Mutating an antibody against a phage head-tail joining protein

The target is a phage head-tail joining protein from Pseudonocardiaceae: MWWVVVEEQRGGGEARTWSVTETKPAGGDREHADEVARRLAFGHRPVHPASVEERKVLRVGEGYLVIATGRTGSGHFRVTLGETVAEPA

The starting binder is an antibody Fv: VH: QVQLVQSGAEVKKPGSSVKVSCKASGYTFSNSGLHWVRQAPGQGLEWIGWIYPGAGVTEYNEKFKGKATITADESTNTAYMELSSLRSEDTAVYYCARNLGQSRLEYWGQGTLVTVSS VL: DIQMTQSPSTLSASVGDRVTITCRSSQSVTDYDGINRLEWYQQKPGKAPKLLIYKASSLQSGVPARFSGSGSGTEFTLTISSLQPDDFATYYCFQGYKYPDTFGQGTKVEVK

Backbone model:
Amino acid sequence: MWWVVVEEQRGGGEARTWSVTETKPAGGDREHADEVARRLAFGHRPVHPASVEERKVLRVGEGYLVIATGRTGSGHFRVTLGETVAEPA
Amino acid sequence: QVQLVQSGAEVKKPGSSVKVSCKASGYTFSNSGLHWVRQAPGQGLEWIGWIYPGAGVTEYNEKFKGKATITADESTNTAYMELSSLRSEDTAVYYCARNLGQSRLEYWGQGTLVTVSS
Amino acid sequence: DIQMTQSPSTLSASVGDRVTITCRSSQSVTDYDGINRLEWYQQKPGKAPKLLIYKASSLQSGVPARFSGSGSGTEFTLTISSLQPDDFATYYCFQGYKYPDTFGQGTKVEVK
Repeated sequence: MWWVVVEEQRGGGEARTWSVTETKPAGGDREHADEVARRLAFGHRPVHPASVEERKVLRVGEGYLVIATGRTGSGHFRVTLGETVAEPA
Repeated sequence: QVQLVQSGAEVKKPGSSVKVSCKASGYTFSNSGLHWVRQAPGQGLEWIGWIYPGAGVTEYNEKFKGKATITADESTNTAYMELSSLRSEDTAVYYCARNLGQSRLEYWGQGTLVTVSS
Repeated sequence: DIQMTQSPSTLSASVGDRVTITCRSSQSVTDYDGINRLEWYQQKPGKAPKLLIYKASSLQSGVPARFSGSGSGTEFTLTISSLQPDDFATYYCFQGYKYPDTFGQGTKVEVK
């Protein structure tokens, strides 16, 4: 079972934390999971910055690093693929 | 100056398809999302989906999946929306609209009336 | 999906009146930074919509100062402080926080 995960900063000011903000099941097909990840890299609306003016999408390993630049600052988020690890019998 | 110029009105029969164009000028076409919005006669606005032309990435309102197909041609700075298997309830004005970054729709095309008559 | 509900659906007013339109969302449209992902659009018959307000309260360039927006979370207000002849139109709220993007059903402001 494949999952697509978004990690980014959440919260405001001093309370900002690096968090998982989306988890999407993508089934057993790795090629479909890659497509979901690519859609999120371009379509996910990040918490920071509040107003995105430019988006730089970088392939990093099997996922994406997205650098989003706004009027007064920048932020980034990561889109990663994960496969469910079965529990030991 | 930013302009979005849409193709002319269409009259179609049920079961056919139509492809509406939206030609962009005055900005780098691949730099922002281009949205499609419809308005049925006497009704409100309804978001169909968008495309990021530089990467060919699309997002659709689930209601329009299988009905609408959004594409773009960077060589002509033109976005397209094709509506398939037309029915009378598809009669509407269809708008394209541009944003920079998130969903702030700053510039709109003039609209294209698609009439589906039996 | 986030549903957007406007009130009233129709509003009769005279030039010079103060006009208030409300928009309620079925879920919060305030992001983690406290930014309201809510916009207001104006549309006249036969014309494309025009952006008036973004982030609930920020005035788009070229929009007259008599327009203002307020609210947060699930409840928002568009105010026209002194209605002008050019302001008779239909107004829509819009959320672009979560897919699918959605509009309110519209509020028609017409001559009393």

Binder residues carry the prefix H: for the heavy chain or L: for the light chain, and are numbered sequentially along each. Residues without a prefix belong to the target. The site of interest includes a helix bearing Arg38, Arg39, Phe42 and Gly43, a loop from Arg45 to Val52, and a strand from Glu53 to Lys56, along with Arg10, Thr21 and Arg71. Every structure and binding outcome here is predicted, and none has been measured.

The starting sequence is our first working design, and the model cannot place it on the target with confidence. The mutation L:D101N removes a negative charge from CDR-L3, at a residue with no assignable contacts. It comes out behind in the prediction. The mutant has no reliable pose either, so contacts cannot explain the difference.

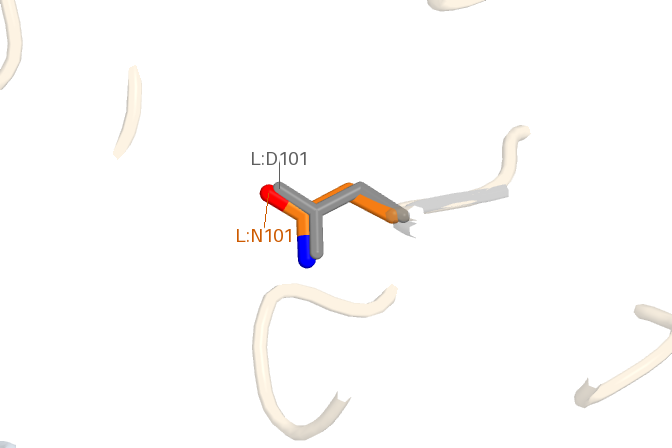
L:D101N, with the old binder laid onto the new pose, the old side chain gray and the new one orange; target residues, blue in close-ups, are too distant to appear here. Here and below, any dashes link polar atoms that lie close in one sampled model; a bond that most other predictions lack is treated as absent in the text.

The next mutant pairs H:L100D in CDR-H3 with L:R37W in CDR-L1, exchanging a hydrophobic residue for an acid and a base for a large aromatic. Neither old residue has a known partner. The pair is computed to be unfavorable, and the pose stays too uncertain to say why.

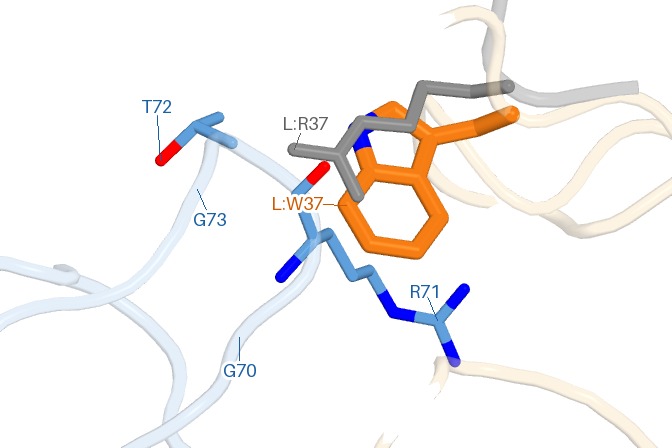
L:R37W near Gly70, Arg71, Thr72 and Gly73, with the old binder laid onto the new pose.

H:G101L adds bulk at a flexible CDR-H3 position, while L:Y97T removes a ring from CDR-L3, again with no contacts to go on. By the model, this mutant is less likely to bind. It offers no dependable structure to interpret, and we keep the starting sequence.

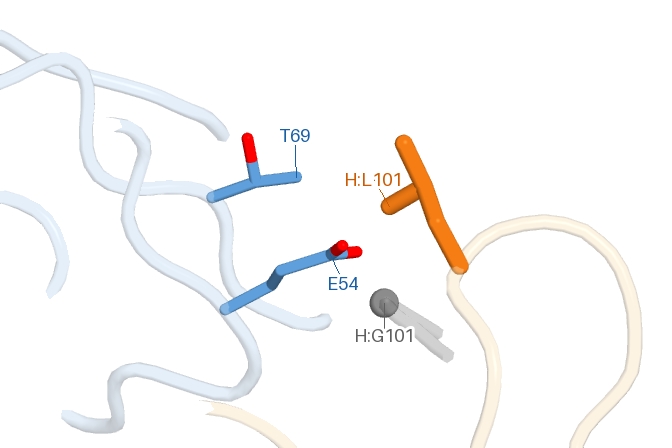
H:G101L near Glu54 and Thr69, with the old binder laid onto the new pose.

H:R104P replaces a CDR-H3 arginine, also without defined contacts, with proline. It comes out ahead in the prediction and becomes the working design. The antibody now has a definite pose, although H:Pro104 makes no consistent contact itself. Proline may restrict the loop to a useful shape, and losing a positive charge may ease the approach to an arginine-rich surface.

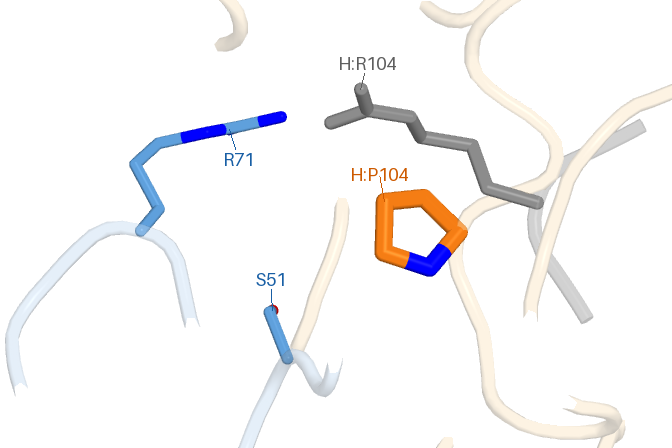
H:R104P with Ser51 and Arg71.

In this pose, H:Tyr52 of CDR-H2 rests against Phe42 and Arg55. Changing it to lysine, H:Y52K, is computed to be strongly unfavorable, and the model can no longer place the antibody reliably. A flexible cation is probably a poor substitute for a flat ring lying against a phenylalanine and an arginine.

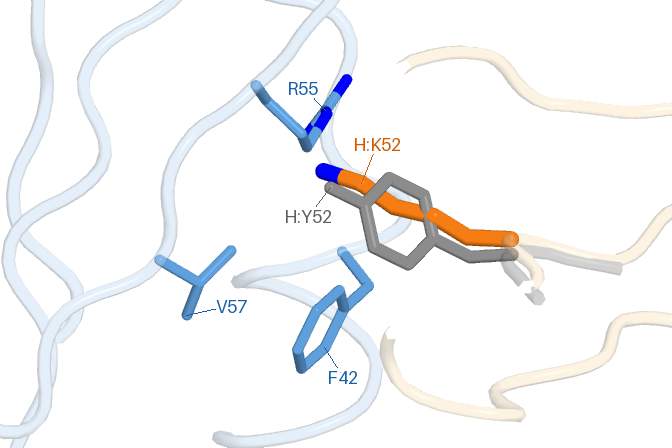
H:Y52K laid onto the earlier pose, with Phe42, Arg55 and Val57.

L:D33Q and L:Y97W come together. L:Asp33 lies against Arg10 and Val47 and hydrogen bonds to the Gly11 backbone, whereas L:Tyr97 only grazes Arg45. The mutant falls far behind in the prediction and loses its defined pose. Removing an acid beside Arg10 could be responsible, as could crowding by tryptophan, but the two cannot be separated.

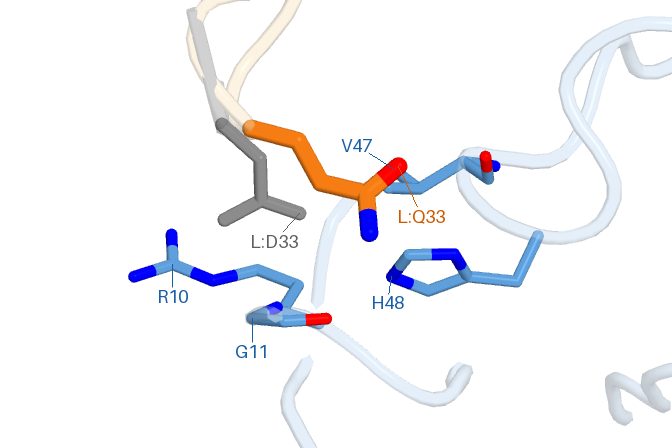
L:D33Q laid onto the earlier pose, with Arg10, Gly11, Val47 and His48.

H:Y52R with L:Y99E turns two tyrosines into charged residues. H:Tyr52 contacts Phe42 and Arg55, while L:Tyr99 leans on Arg45 and hydrogen bonds to the Gly43 backbone. The model finds binding much less likely and settles on no clear pose. Although glutamate could in principle pair with Arg45, the new charges apparently do not make up for the lost rings.

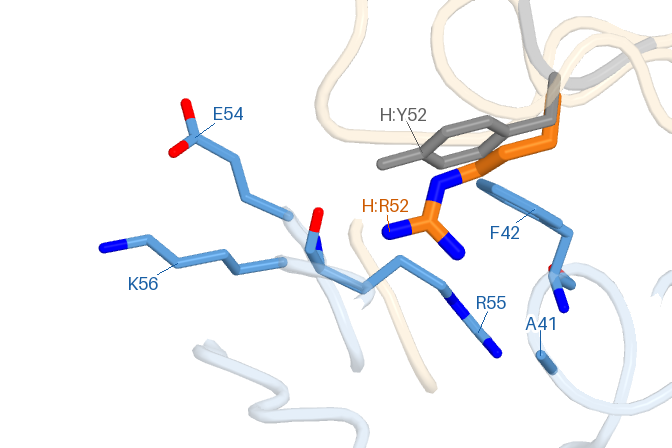
H:Y52R laid onto the earlier pose, with Phe42, Glu54 and Arg55.

L:Y99F removes only the hydroxyl from the tyrosine that contacts Gly43 and Arg45. The prediction is essentially unchanged, and the working design keeps tyrosine. L:Phe99 lies against both residues without the hydrogen bond, and L:Lys98 gains a salt bridge to Glu22. The hydroxyl seems dispensable as long as the ring remains.

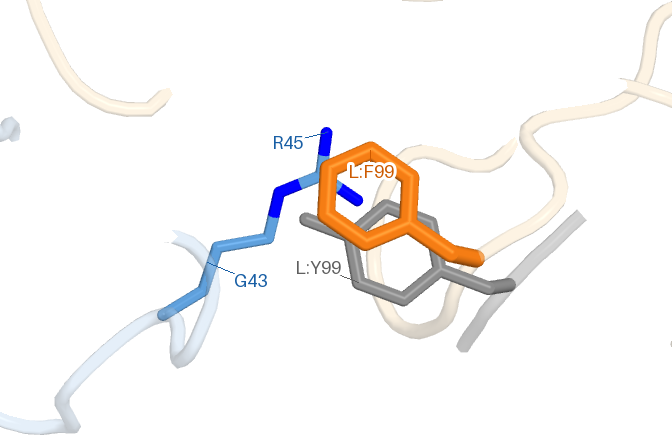
L:Y99F with Gly43 and Arg45.

L:Y97E puts an acid in place of the tyrosine that brushes Arg45. It is computed to be highly unfavorable, leaving no trustworthy pose. So faint a contact does not explain so large a loss; the ring may instead support the shape of the antibody's own loops.

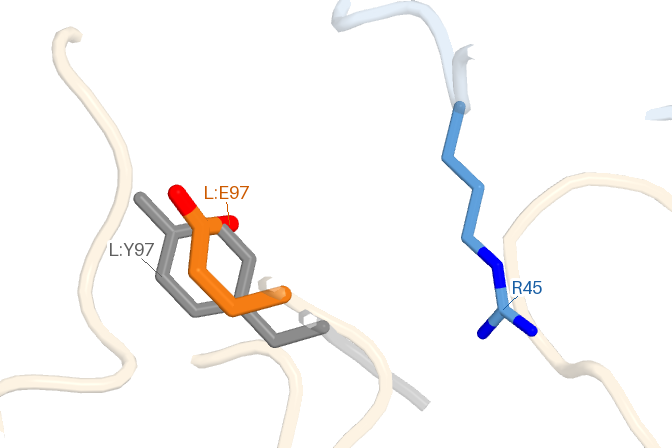
L:Y97E with Arg45.

L:Arg37 donates a hydrogen bond to the backbone of Ala50, and L:R37Y replaces it with an aromatic. This mutant comes out far behind in the prediction, with its placement uncertain. Tyrosine probably cannot reproduce the reach and geometry with which arginine meets a backbone carbonyl.

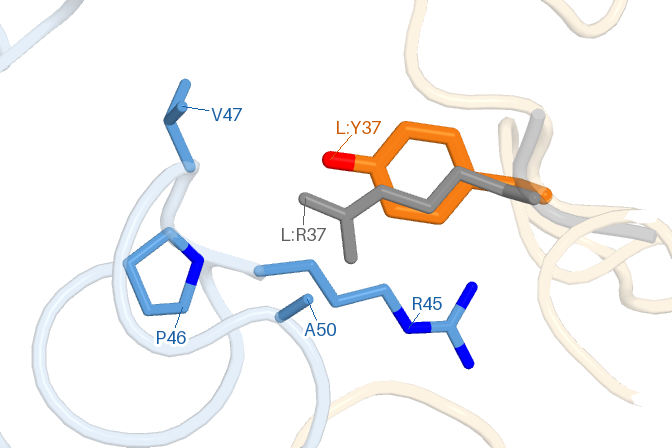
L:R37Y laid onto the earlier pose, with Arg45, Pro46, Val47 and Ala50.

H:L105D and L:D31N add an acid to CDR-H3 and remove one from CDR-L1. Neither old residue touches the target consistently. By the model, the mutant is far more likely to bind, and both mutations enter the working design. H:Asp105 forms a salt bridge with Arg71, despite lying near the like charge of Glu53, and L:Asn31 just reaches Val47. Elsewhere, H:Asn99 gains a hydrogen bond to the Glu53 backbone, the H:Leu100 backbone gains one to Arg45, and L:Tyr99 settles against Gly43, while H:Gln102 gives up its bonds to Pro46 and Ala50. The salt bridge is a plausible cause, but neither mutation is tested alone.

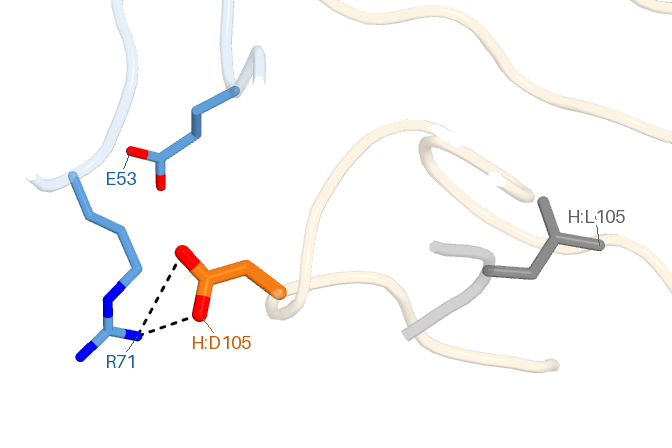
H:L105D with Glu53 and Arg71, the old binder laid onto the new pose.

H:Y52N and L:D101N place asparagine at two positions: the tyrosine against Phe42 and Arg55, and an aspartate that now forms a salt bridge with Arg45. The combination is computed to be very unfavorable, and no reliable pose survives. Losing the ring, the charge pair or both could account for this.

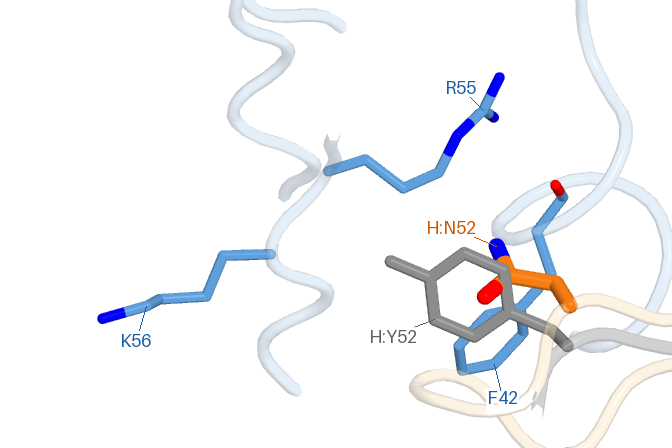
H:Y52N laid onto the earlier pose, with Phe42, Arg55 and Lys56.

Next come H:P104A and L:D101Q. H:Pro104 by now rests on Arg71, and L:Asp101 pairs with Arg45. The prediction puts this mutant far behind. H:Ala104 makes a backbone hydrogen bond to Ser51, but L:Gln101 hardly reaches Arg45. Hydrogen bonds also disappear between H:Thr28 and Glu54, H:Leu100 and Arg45, and L:Asp33 and His48. The missing salt bridge is a likely cause, though a looser CDR-H3 may contribute.

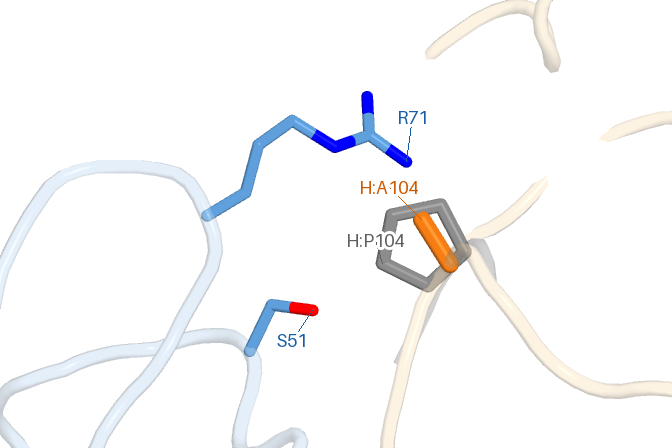
H:P104A with Ser51 and Arg71.

H:G33N adds a side chain in CDR-H1, where glycine has no lasting contact with the target. The mutation is computed to be favorable and joins the working design. H:Asn33 hydrogen bonds to the Phe42 backbone, while the H:Ala55 backbone loses a bond to Arg38. The short amide seems to bridge a gap that glycine leaves open.

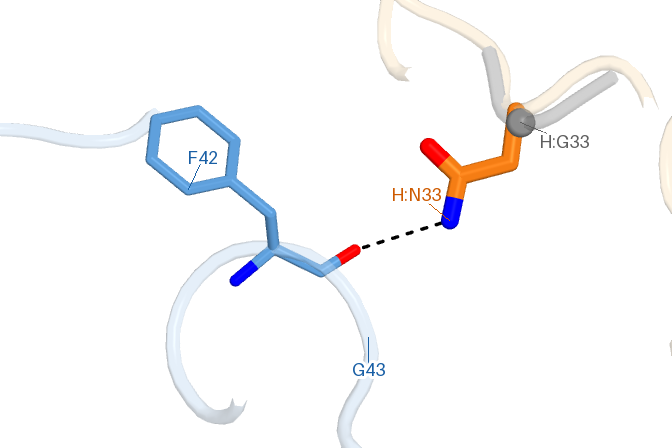
H:G33N with Phe42 and Gly43.

L:Y99D substitutes a small acid for the ring lying over Gly43 and Arg45. By the model, binding becomes less likely. L:Asp99 does form a salt bridge with Arg45, and others appear from H:Glu59 to Arg39 and from L:Lys98 to Glu22. However, H:Leu100 loses its bond to Arg45, and L:Asp33 loses its salt bridge to Arg10. Since phenylalanine is tolerated here, ring packing appears to be worth more than an added charge pair.

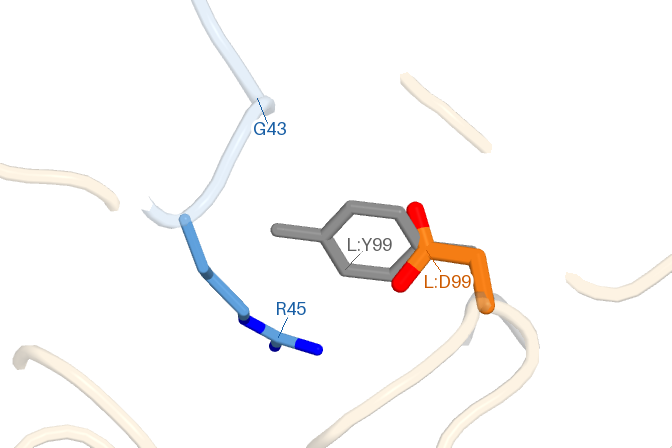
L:Y99D with Gly43 and Arg45.

H:Q102N shortens a CDR-H3 amide that touches Val52 and hydrogen bonds to its backbone. The mutant comes out level in the prediction and is not carried forward. H:Asn102 keeps both interactions, which probably explains the tie, although L:Ile35 slips away from Ala50.

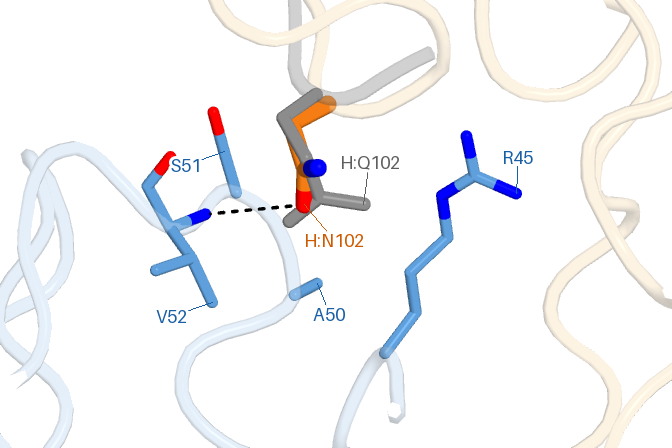
H:Q102N with Arg45, Ala50, Ser51 and Val52.

H:Y52P puts proline in place of the tyrosine that lies against Phe42 and Arg55 and now also bonds to the Arg55 backbone. It is computed to be strongly unfavorable. H:Pro52 retains only the Phe42 contact. H:Val57 leaves Phe42 and H:Thr28 loses its bond to Glu54, though the H:Thr58 backbone gains one to Arg39. Like lysine, arginine and asparagine, proline lacks the aromatic ring that seems needed to span Phe42 and Arg55.

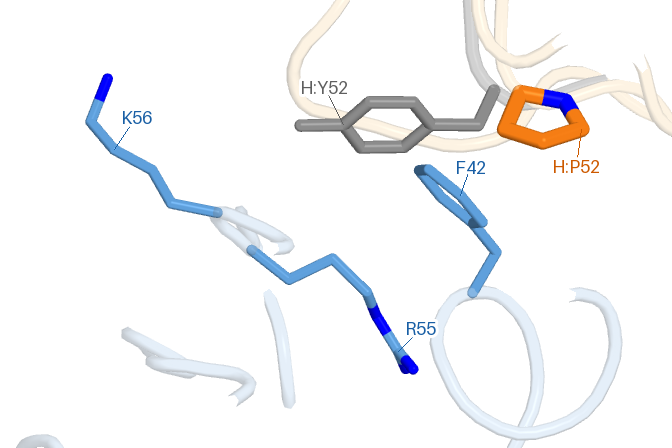
H:Y52P with Phe42, Arg55 and Lys56.

H:P104V is combined with L:Y32W. The proline sits against Arg71, and the tyrosine both touches and hydrogen bonds to Arg10 and Thr21. The model finds binding about as likely as before, so the working design stands. H:Val104 contacts Ser51 and bonds to it through its backbone. L:Trp32 spreads over Glu8, Arg10, Thr21 and Val47 without the old hydrogen bonds. H:Arg98 gains a salt bridge to Glu53, H:Gln102 rearranges its contacts, and H:Ser103 loses its bond to Ser51. Gains and losses appear to cancel.

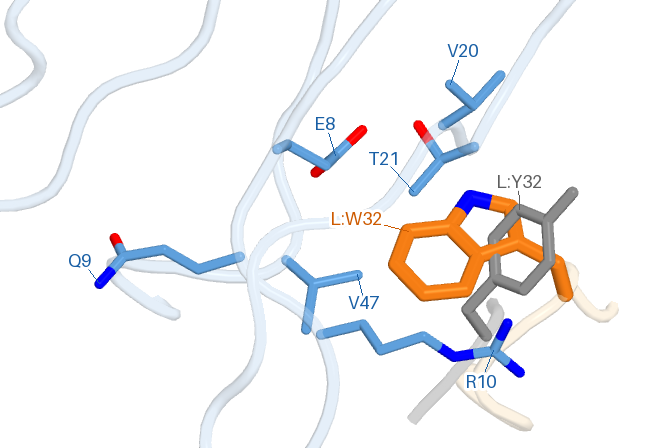
L:Y32W with Glu8, Arg10, Thr21 and Val47.

The best design overall carries H:G33N, H:R104P, H:L105D and L:D31N. It comes out far ahead of the start in the prediction, with a confidently modelled interface: VH: QVQLVQSGAEVKKPGSSVKVSCKASGYTFSNSNLHWVRQAPGQGLEWIGWIYPGAGVTEYNEKFKGKATITADESTNTAYMELSSLRSEDTAVYYCARNLGQSPDEYWGQGTLVTVSS VL: DIQMTQSPSTLSASVGDRVTITCRSSQSVTNYDGINRLEWYQQKPGKAPKLLIYKASSLQSGVPARFSGSGSGTEFTLTISSLQPDDFATYYCFQGYKYPDTFGQGTKVEVK

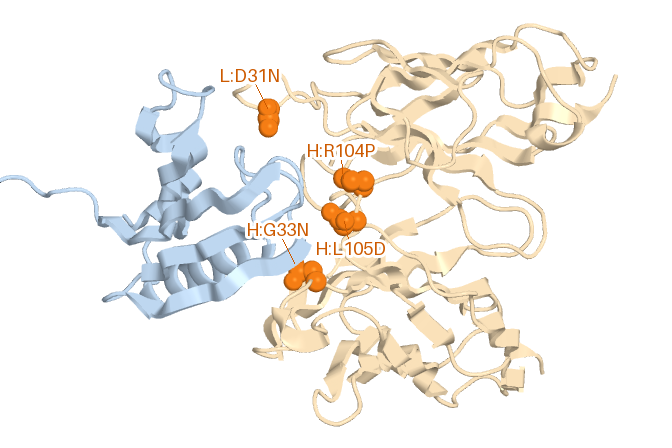
The whole final complex, with the target pale blue, the binder pale orange and the side chains that differ from the start as orange spheres.

For this target, the predictions favor aromatic rings at two places: H:Tyr52 against Phe42 and Arg55, and tyrosine or phenylalanine at L:99 against Gly43 and Arg45. They also favor acids facing the target's arginines, with L:Asp101 at Arg45, H:Asp105 at Arg71 and L:Asp33 at Arg10, although that evidence comes mostly from paired mutations. The target's exposed backbone suits hydrogen bond donors: H:Asn33 for Phe42, L:Arg37 for Pro46 and Ala50, and either glutamine or asparagine at H:102 for Val52.

At H:104 the model prefers proline to arginine, and it tolerates valine alongside L:Y32W. The changes it disfavors are replacing the H:52 ring with a nonaromatic residue, putting an acid at L:97 or L:99, neutralizing L:Asp101, and exchanging L:Arg37 for an aromatic. Even on this arginine-rich site, an acid is predicted to be a poor trade for a well-placed ring.